Student: How does a binder grip a mostly helical surface where greasy side chains lie among charges of both signs? The target is a putative pterin-4-alpha-carbinolamine dehydratase from Verrucomicrobiota, and the binder is a nanobody.

Target sequence: MACLAPITNGMIDSMTNTDAVSPSELAGFLETCSGWSQKESEICRTFQFQTFLKAIDFVQAVARVAEEAGHHPDISVHYNKVTLSLMTHSKGCLTTADFEVARRLNELVS

Starting nanobody: EVQLVESGGGLVQAGDSLRLSCTASGRTYLIYAYAWFRQAPGKEREFVSVIRSLVDKTDYADSVRGRFSISADSAKNTVYLQMNSLKPEDTAVYYCAVTTRPLRIRVYRPESYDHWGQGTQVTVSS

A model of the two together, with the target as the first chain:
């Protein structure tokens, strides 16, 4: 995990990234932004809907939010469940952009 | 190209009920919310009720909470407003509105809605 890796003993870690969220910022996000959890260097949430068609409608809404933000989750659909996964691929880590998009995505179902 | 057609308005007595409906037709994008607004003579258009279509979450203006009920049938692109215990103060033109954009802000503002019906008159006599 390039952005979240701890500083290694006795070494200046060139992988430290000023855009990367800190462990405390990530912990705070996970406590306050419902339904999201960490998986390695990503944040993930599975959304469940009453019908397959509502799940597909949600995917369309996610696409619109992602295009407006210029920041796109990985999207996985299994019947009435949609799993979204976010990270900042250009940085190799989580950034505040991931948190901002996740909050917007939660608003779609709030 | 999205067209909204309201129906169900009319003249009733205080204490009566009415049910409004609004059907969206034409080339329809995903509808994220259906709302009812109303405008009384000499007043600005005000929020009445909203339903968010993905999860059927509802909200109401304080003046109608407990008396009005909003529901939707997303398969038919139709929203309903059940209006019970009507009062003369409820007299207004009622407008159906929808948004085809994901909502980021409170849904109480008319500016959040990109398609509107022509309105249906509700008159409640005392």
């Amino acid at each position: 995990m390039a952005c979240l890796a701890p500083i290694t003993n006795g070494m200046i870690d060139s992988m430290t990234n000023t855009d990367a969220v800190s462990p405390s910022e990530l912990a705070g996000f996970l406590e306050t932004c419902s339904g999201w959890s960490q998986k390695e260097s990503e944040i993930c949430r599975t959304f469940q809907f009453q019908t397959f068609l509502k799940a597909i409608d949600f995917v369309q809404a996610v696409a619109r939010v992602a295009e407006e933000a210029g920041h796109h989750p990985d999207i996985s659909v299994h019947y009435n469940k949609v799993t979204l996964s976010l990270m900042t691929h250009s940085k190799g880590c989580l950034t505040t952009a991931d948190f901002e998009v996740a909050r917007r995505l939660n608003e779609l179902v709030s | 190209e999205v067209q909204l057609v309201e129906s169900g308005g009319g003249l009733v007595q205080a204490g009566d009920s009415l049910r409004l409906s609004c059907t969206a037709s034409g080339r329809t994008y995903l509808i994220y919310a259906y709302a009812w607004f109303r405008q009384a003579p000499g007043k600005e258009r005000e929020f009445v009720s909203v339903i968010r279509s993905l999860v059927d979450k509802t909200d109401y203006a304080d003046s109608v909470r407990g008396r009005f009920s909003i529901s939707a049938d997303s398969a038919k692109n139709t929203v309903y407003l059940q209006m019970n215990s009507l009062k003369p103060e409820d007299t207004a033109v009622y407008y159906c509105a929808v948004t085809t954009r994901p909502l980021r802000i409170r849904v109480y503002r008319p500016e959040s809605y990109d398609h509107w019906g022509q309105g249906t008159q509700v008159t409640v006599s005392s």

Tutor: It has to cover the nonpolar groups while leaving charged ones with a partner or access to water. All structures and binding outcomes here are computational estimates, and none has been measured. Numbering runs sequentially along each chain, without an antibody scheme.

Student: Step 1 makes L30Y and Y32R in the binder's CDR1, and S53L in CDR2. L30 rests on target D57, Y32 on target A61, and S53 makes a backbone hydrogen bond to target K54. What happens?

Tutor: Computed binding goes down sharply. The variant has no reliable placement, and blame cannot be divided among the substitutions.

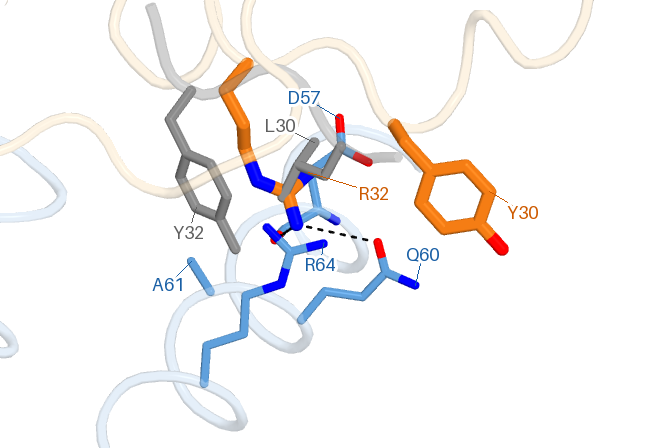
Y32R and L30Y near target D57, Q60, A61 and R64, with old side chains gray, new ones orange and target residues blue. Throughout, dashed lines are the polar contacts of just the one model drawn; the text follows the consensus of the predictions, so the two can differ.

Student: Step 2 combines L30R, L54F and V55F. L30 touches target D57, while in CDR2, L54 lies against target D57, F58 and L108, and V55 against V109.

Tutor: This is predicted to bind far worse, and its position is uncertain. Neighbouring phenylalanines may crowd the site, though the arginine could also matter.

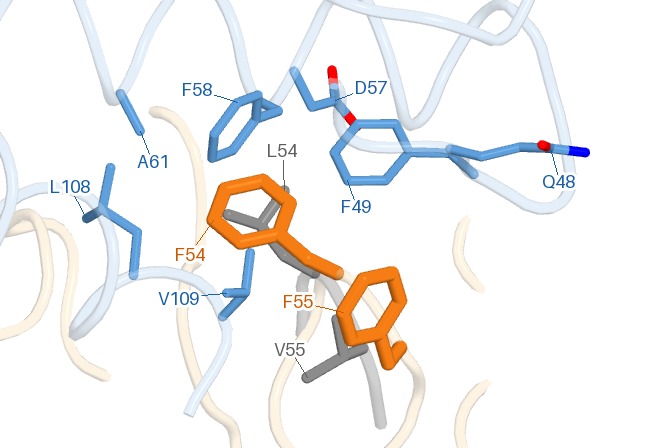
L54F and V55F near target F49, F58, L108 and V109.

Student: Step 3 is L54W alone, replacing the leucine against target D57, F58 and L108.

Tutor: The modelled interaction gets much weaker. No dependable pose emerges, perhaps because a rigid indole cannot fit where a branched leucine does.

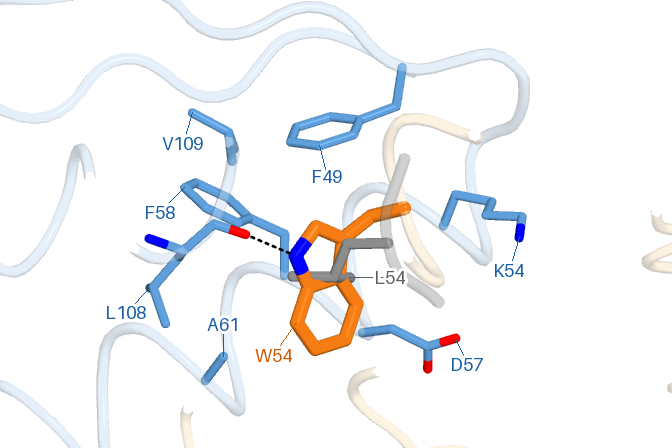
L54W near target D57, F58 and L108.

Student: Step 4 brings R52E and D56E in CDR2, and P102Y in CDR3. R52 grazes target E107 and S110, D56 forms a salt bridge with target K54, and P102 sits on target R64 and V65.

Tutor: Together they are predicted to weaken binding greatly. With the geometry unresolved, the charge reversal, longer acid and bulky ring all remain suspects.

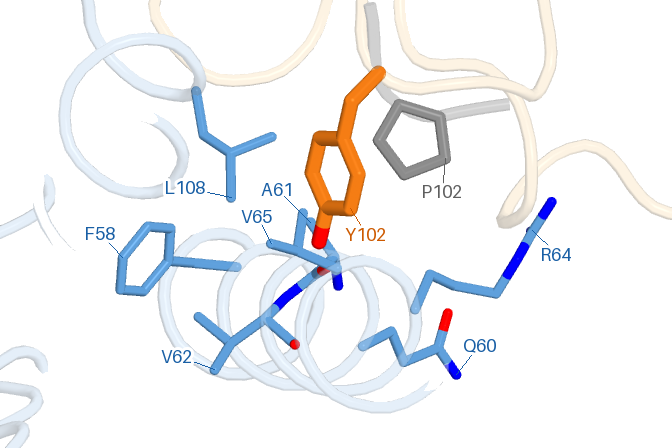
P102Y, laid onto the earlier design's pose, near target A61, R64 and V65.

Student: Step 5 is S53N, at the serine with the backbone hydrogen bond to target K54.

Tutor: Computed binding goes down. That bond survives, but binder Y32 loses its contact with target A61. The larger side chain may nudge the neighbouring loop.

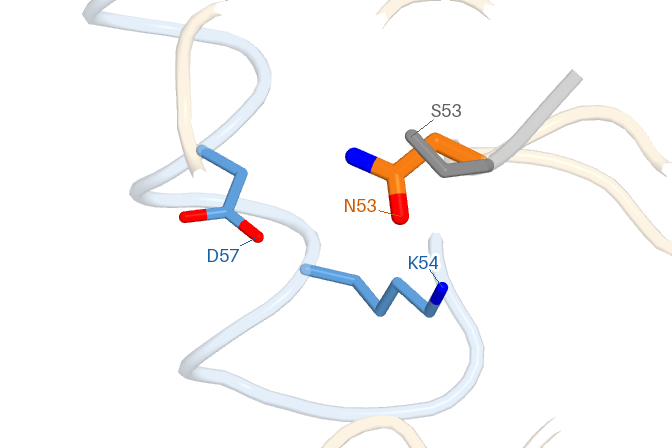
S53N near target K54 and D57.

Student: Step 6 tries L30H, where leucine touches target D57.

Tutor: It is predicted to bind worse. The ring's contacts cannot be trusted, but this spot may have little room for it.

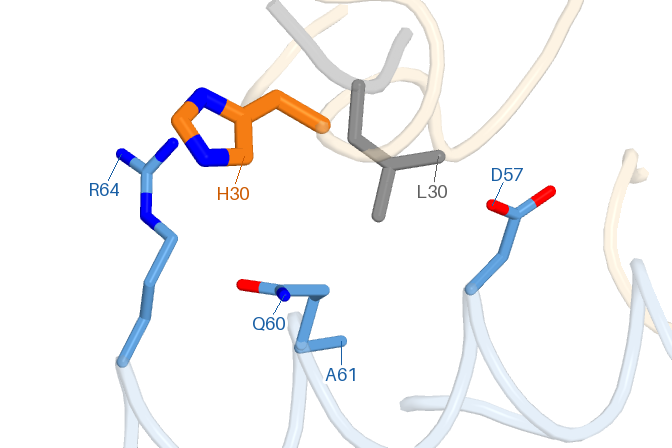
L30H near target D57, Q60, A61 and R64.

Student: Step 7 is P102G, replacing the proline on target R64 and V65.

Tutor: The modelled interaction gets weaker, with no settled pose. Glycine removes both a nonpolar surface and a backbone restraint, and either could matter.

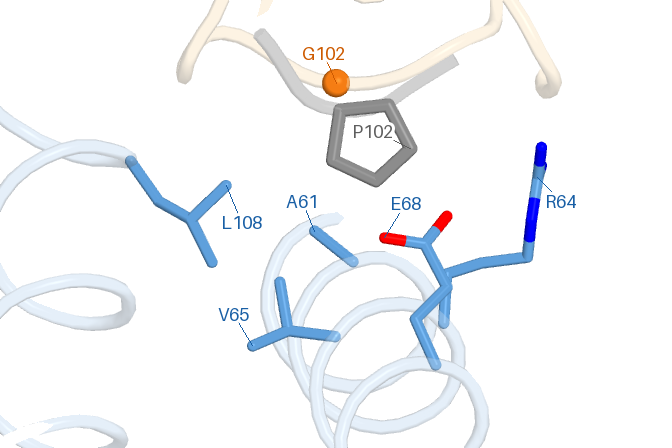
P102G, laid onto the earlier design's pose, near target A61, R64 and V65.

Student: Step 8 takes Y32R by itself, at the tyrosine covering target A61.

Tutor: That is predicted to weaken binding. The placement is unclear, but a flexible cation is plausibly a poor cover for alanine's methyl group, especially near target R64.

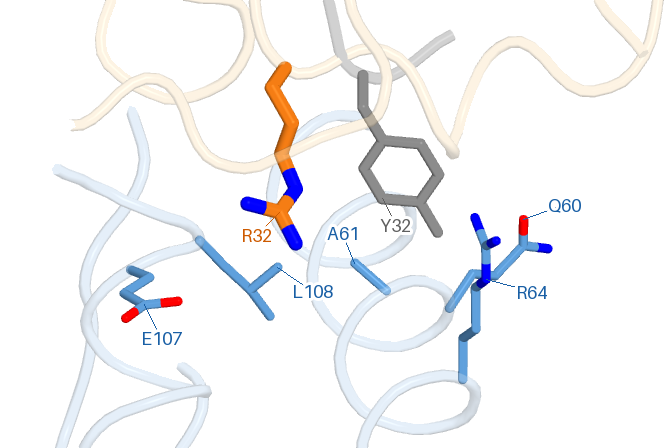
Y32R near target Q60, A61 and R64.

Student: Step 9 joins R52S, L54F and, in CDR3, R104S. Both binder arginines brush target E107, R52 also brushes S110, and L54 meets target D57, F58 and L108.

Tutor: Computed binding drops steeply, and no convincing arrangement appears. L54F again belongs to a losing combination, but it is not isolated.

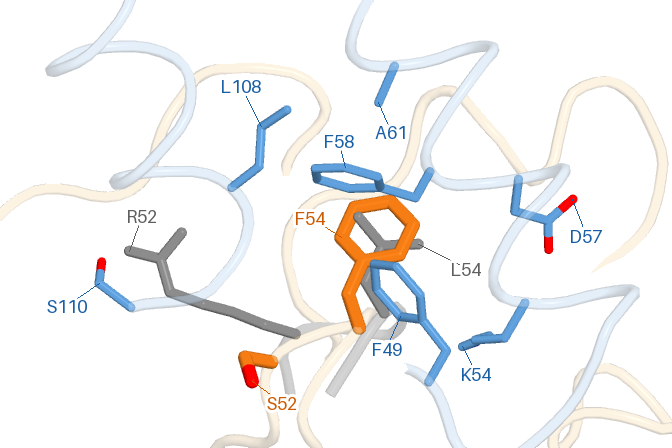
L54F and R52S near target F58, L108 and S110.

Student: Step 10 puts L54D at that same leucine, against target D57, F58 and L108.

Tutor: The variant is predicted to bind far worse. Its pose is unreliable, but aspartate would put a charge beside nonpolar groups and another acid. Taken with tryptophan, this suggests that both size and hydrophobicity matter.

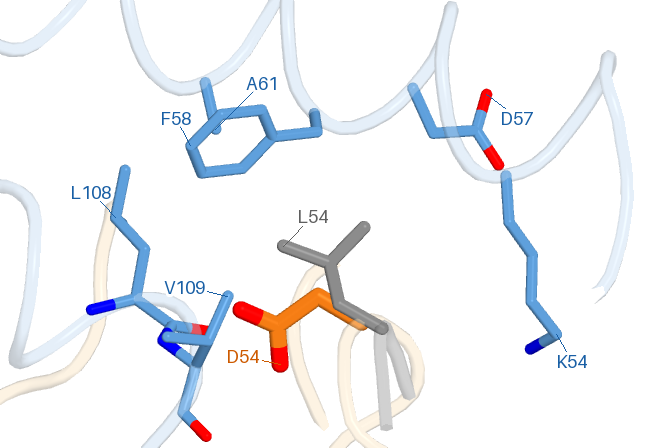
L54D, laid onto the earlier design's pose, near target D57, F58 and L108.

Student: Step 11 is R101D in CDR3, where the arginine only skims target R64.

Tutor: Computed binding goes up. D101 forms a salt bridge with R64, and binder L103 gains contact with target V65. Turning like charges into an opposite pair probably helps the loop settle. This replaces the start as the best design so far, and R101D is carried forward.

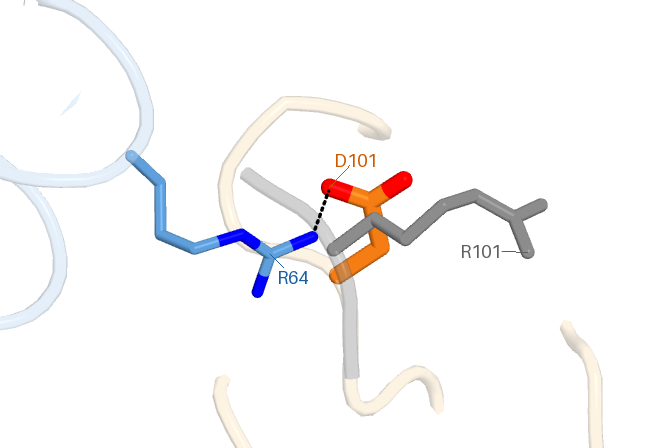
R101D beside target R64.

Student: Step 12 adds D56Y to that design, at the aspartate paired with target K54.

Tutor: The modelled interaction becomes far weaker. The new contacts are uncertain, but neutral tyrosine cannot keep the salt bridge, a likely cost.

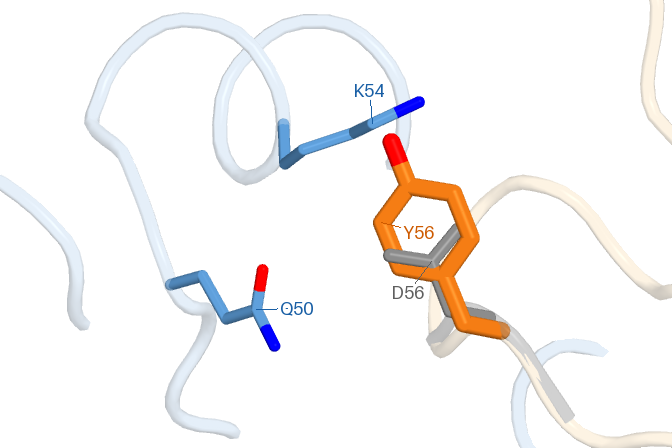
D56Y near target Q50 and K54.

Student: Step 13 is Y32D, at the ring lying on target A61.

Tutor: It is predicted to weaken binding severely, leaving no credible pose. Aspartate gives up the ring's surface and may be repelled by target D57.

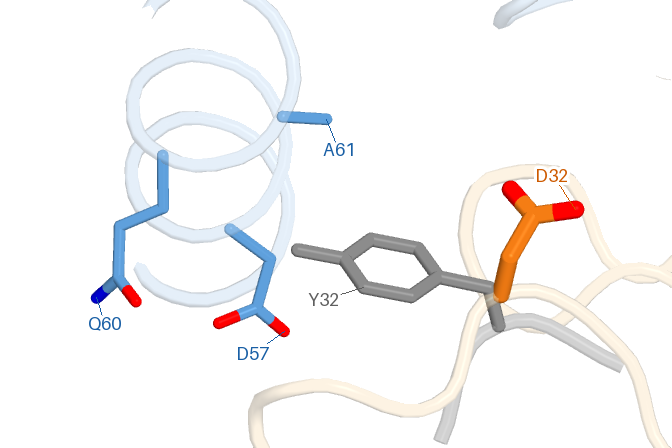
Y32D near target D57, Q60 and A61.

Student: Step 14 is R52L. In the best design so far, R52 hydrogen-bonds to the backbone of target E107 and S110.

Tutor: Computed binding falls. Leucine merely grazes S110. Binder T100 gains a backbone hydrogen bond to target R64, but D101 loses its salt bridge there. Arginine's bonds may help hold the whole nanobody in register.

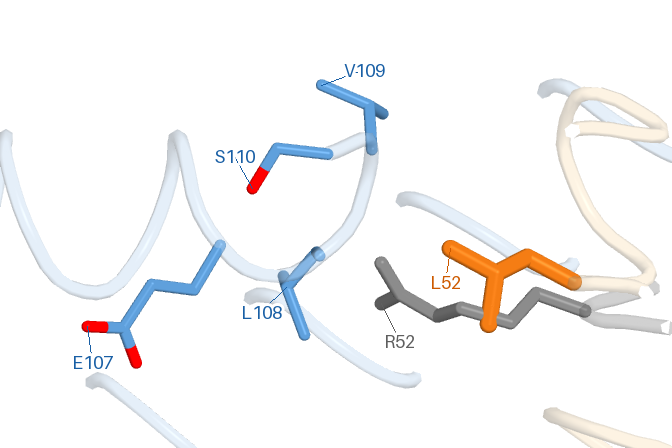
R52L near target E107, L108, V109 and S110.

Student: Step 15 tries R52Y, replacing those same bonds to the target's E107 and S110 backbone.

Tutor: This one is predicted to bind much worse, with no clear placement. Like leucine, tyrosine probably cannot reproduce arginine's flexible reach and multiple donors.

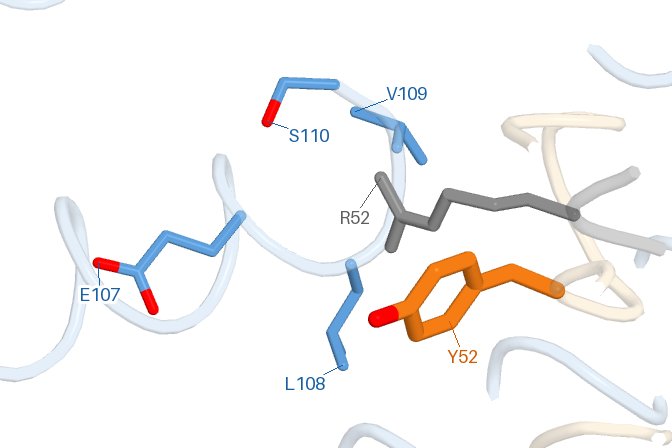
R52Y near target E107, L108, V109 and S110.

Student: Step 16 returns to Y32R, now alongside D101. The tyrosine still covers target A61.

Tutor: The modelled interaction weakens, this time greatly, and the pose is again in doubt. Both charges do poorly here, which suggests that the neutral ring matters.

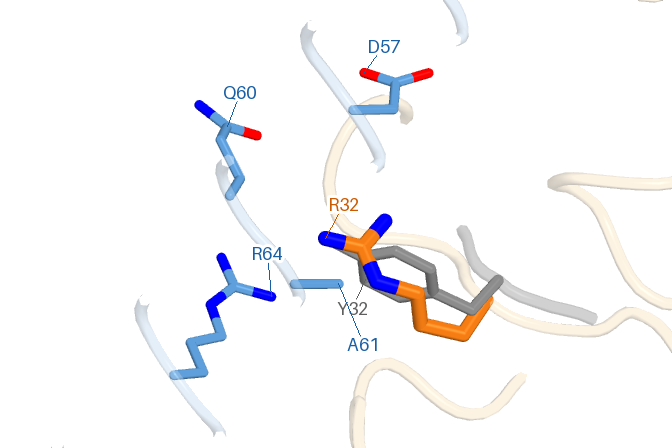
Y32R near target D57, Q60, A61 and R64.

Student: Step 17 is L30G. In the best design so far, L30 has no consistent contact with the target.

Tutor: Computed binding goes up sharply. G30 makes a backbone hydrogen bond to target D57, and binder Y32 now lies against D57 and hydrogen-bonds to its backbone. Binder L103 trades contact with target E68 for R64. Shedding the side chain probably lets CDR1 approach more closely, which fits the result with bulky histidine. L30G joins R101D in the best design so far.

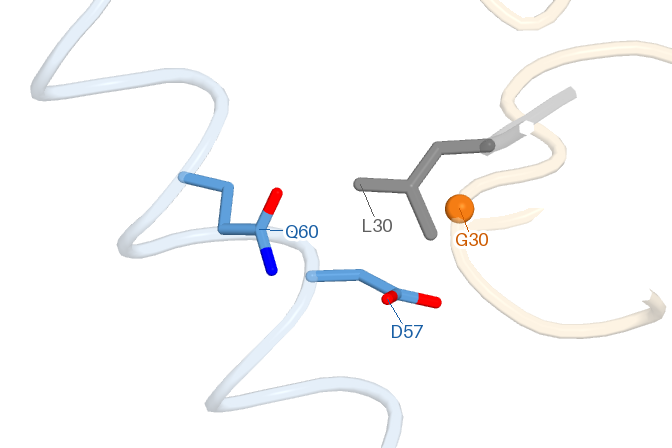
L30G near target D57 and Q60.

Student: Step 18 combines S53T with R106H and V107S in CDR3. S53 has its backbone hydrogen bond to target K54, while binder R106 and V107 make no lasting target contact.

Tutor: The combination is predicted to bind better, and it is kept. T53 retains the bond to K54. H106 rests on target E107 and hydrogen-bonds to both its side chain and backbone, while binder S107 still has no steady partner. Binder V55 gains target F49, and binder I105 gains target L108. The histidine is a plausible contributor, but no substitution is isolated.

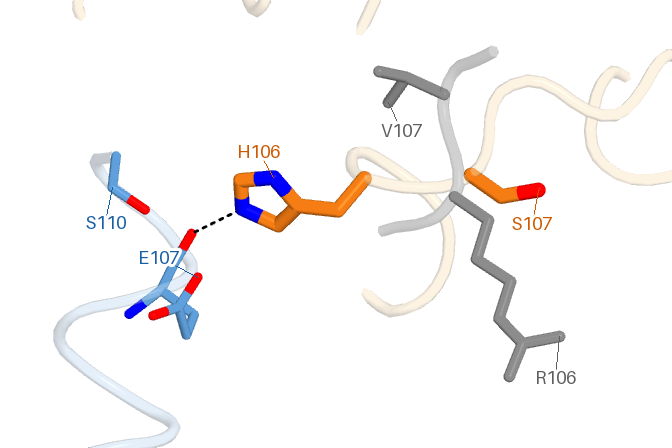
R106H and V107S near target E107 and S110.

Student: Which design is best overall?

Tutor: The one carrying L30G, S53T, R101D, R106H and V107S. It is predicted to bind far better than the start, with a confidently modelled interface.

Final nanobody: EVQLVESGGGLVQAGDSLRLSCTASGRTYGIYAYAWFRQAPGKEREFVSVIRTLVDKTDYADSVRGRFSISADSAKNTVYLQMNSLKPEDTAVYYCAVTTDPLRIHSYRPESYDHWGQGTQVTVSS

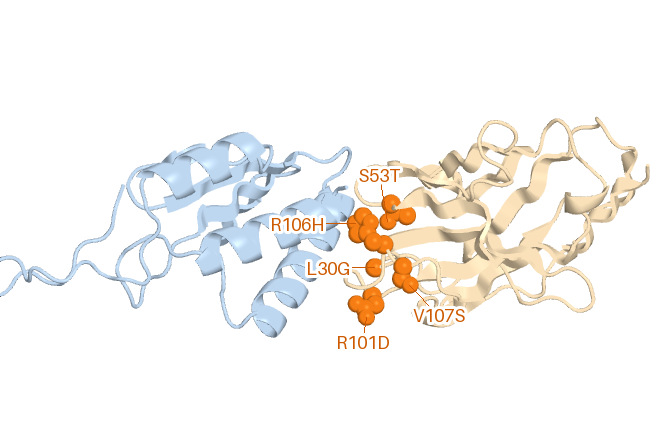
The final complex, with the target pale blue, the binder pale orange and side chains that differ from the start as orange spheres.

Student: So what does this target want from a binder?

Tutor: The predictions favor moderately sized nonpolar side chains over its hydrophobic patch: binder L54 on target F58, V55 on F49 and V109, P102 on A61 and R64, L103 on V65, and I105 on L108. They favor acids at binder 56 and 101 to pair with target K54 and R64, and arginine at 52 to bond with the backbone of target S110. Around target D57 and A61, they favor glycine at binder 30 and tyrosine at 32. Threonine at 53 and histidine at 106, which meets target E107, are supported only as part of a combination.

They disfavor bulk at binder 30, either charge at 32, asparagine at 53, tryptophan or aspartate at 54, and glycine at 102. Losing the arginine at 52 or the acid at 56 is also expected to weaken binding, as is facing target R64 with another arginine.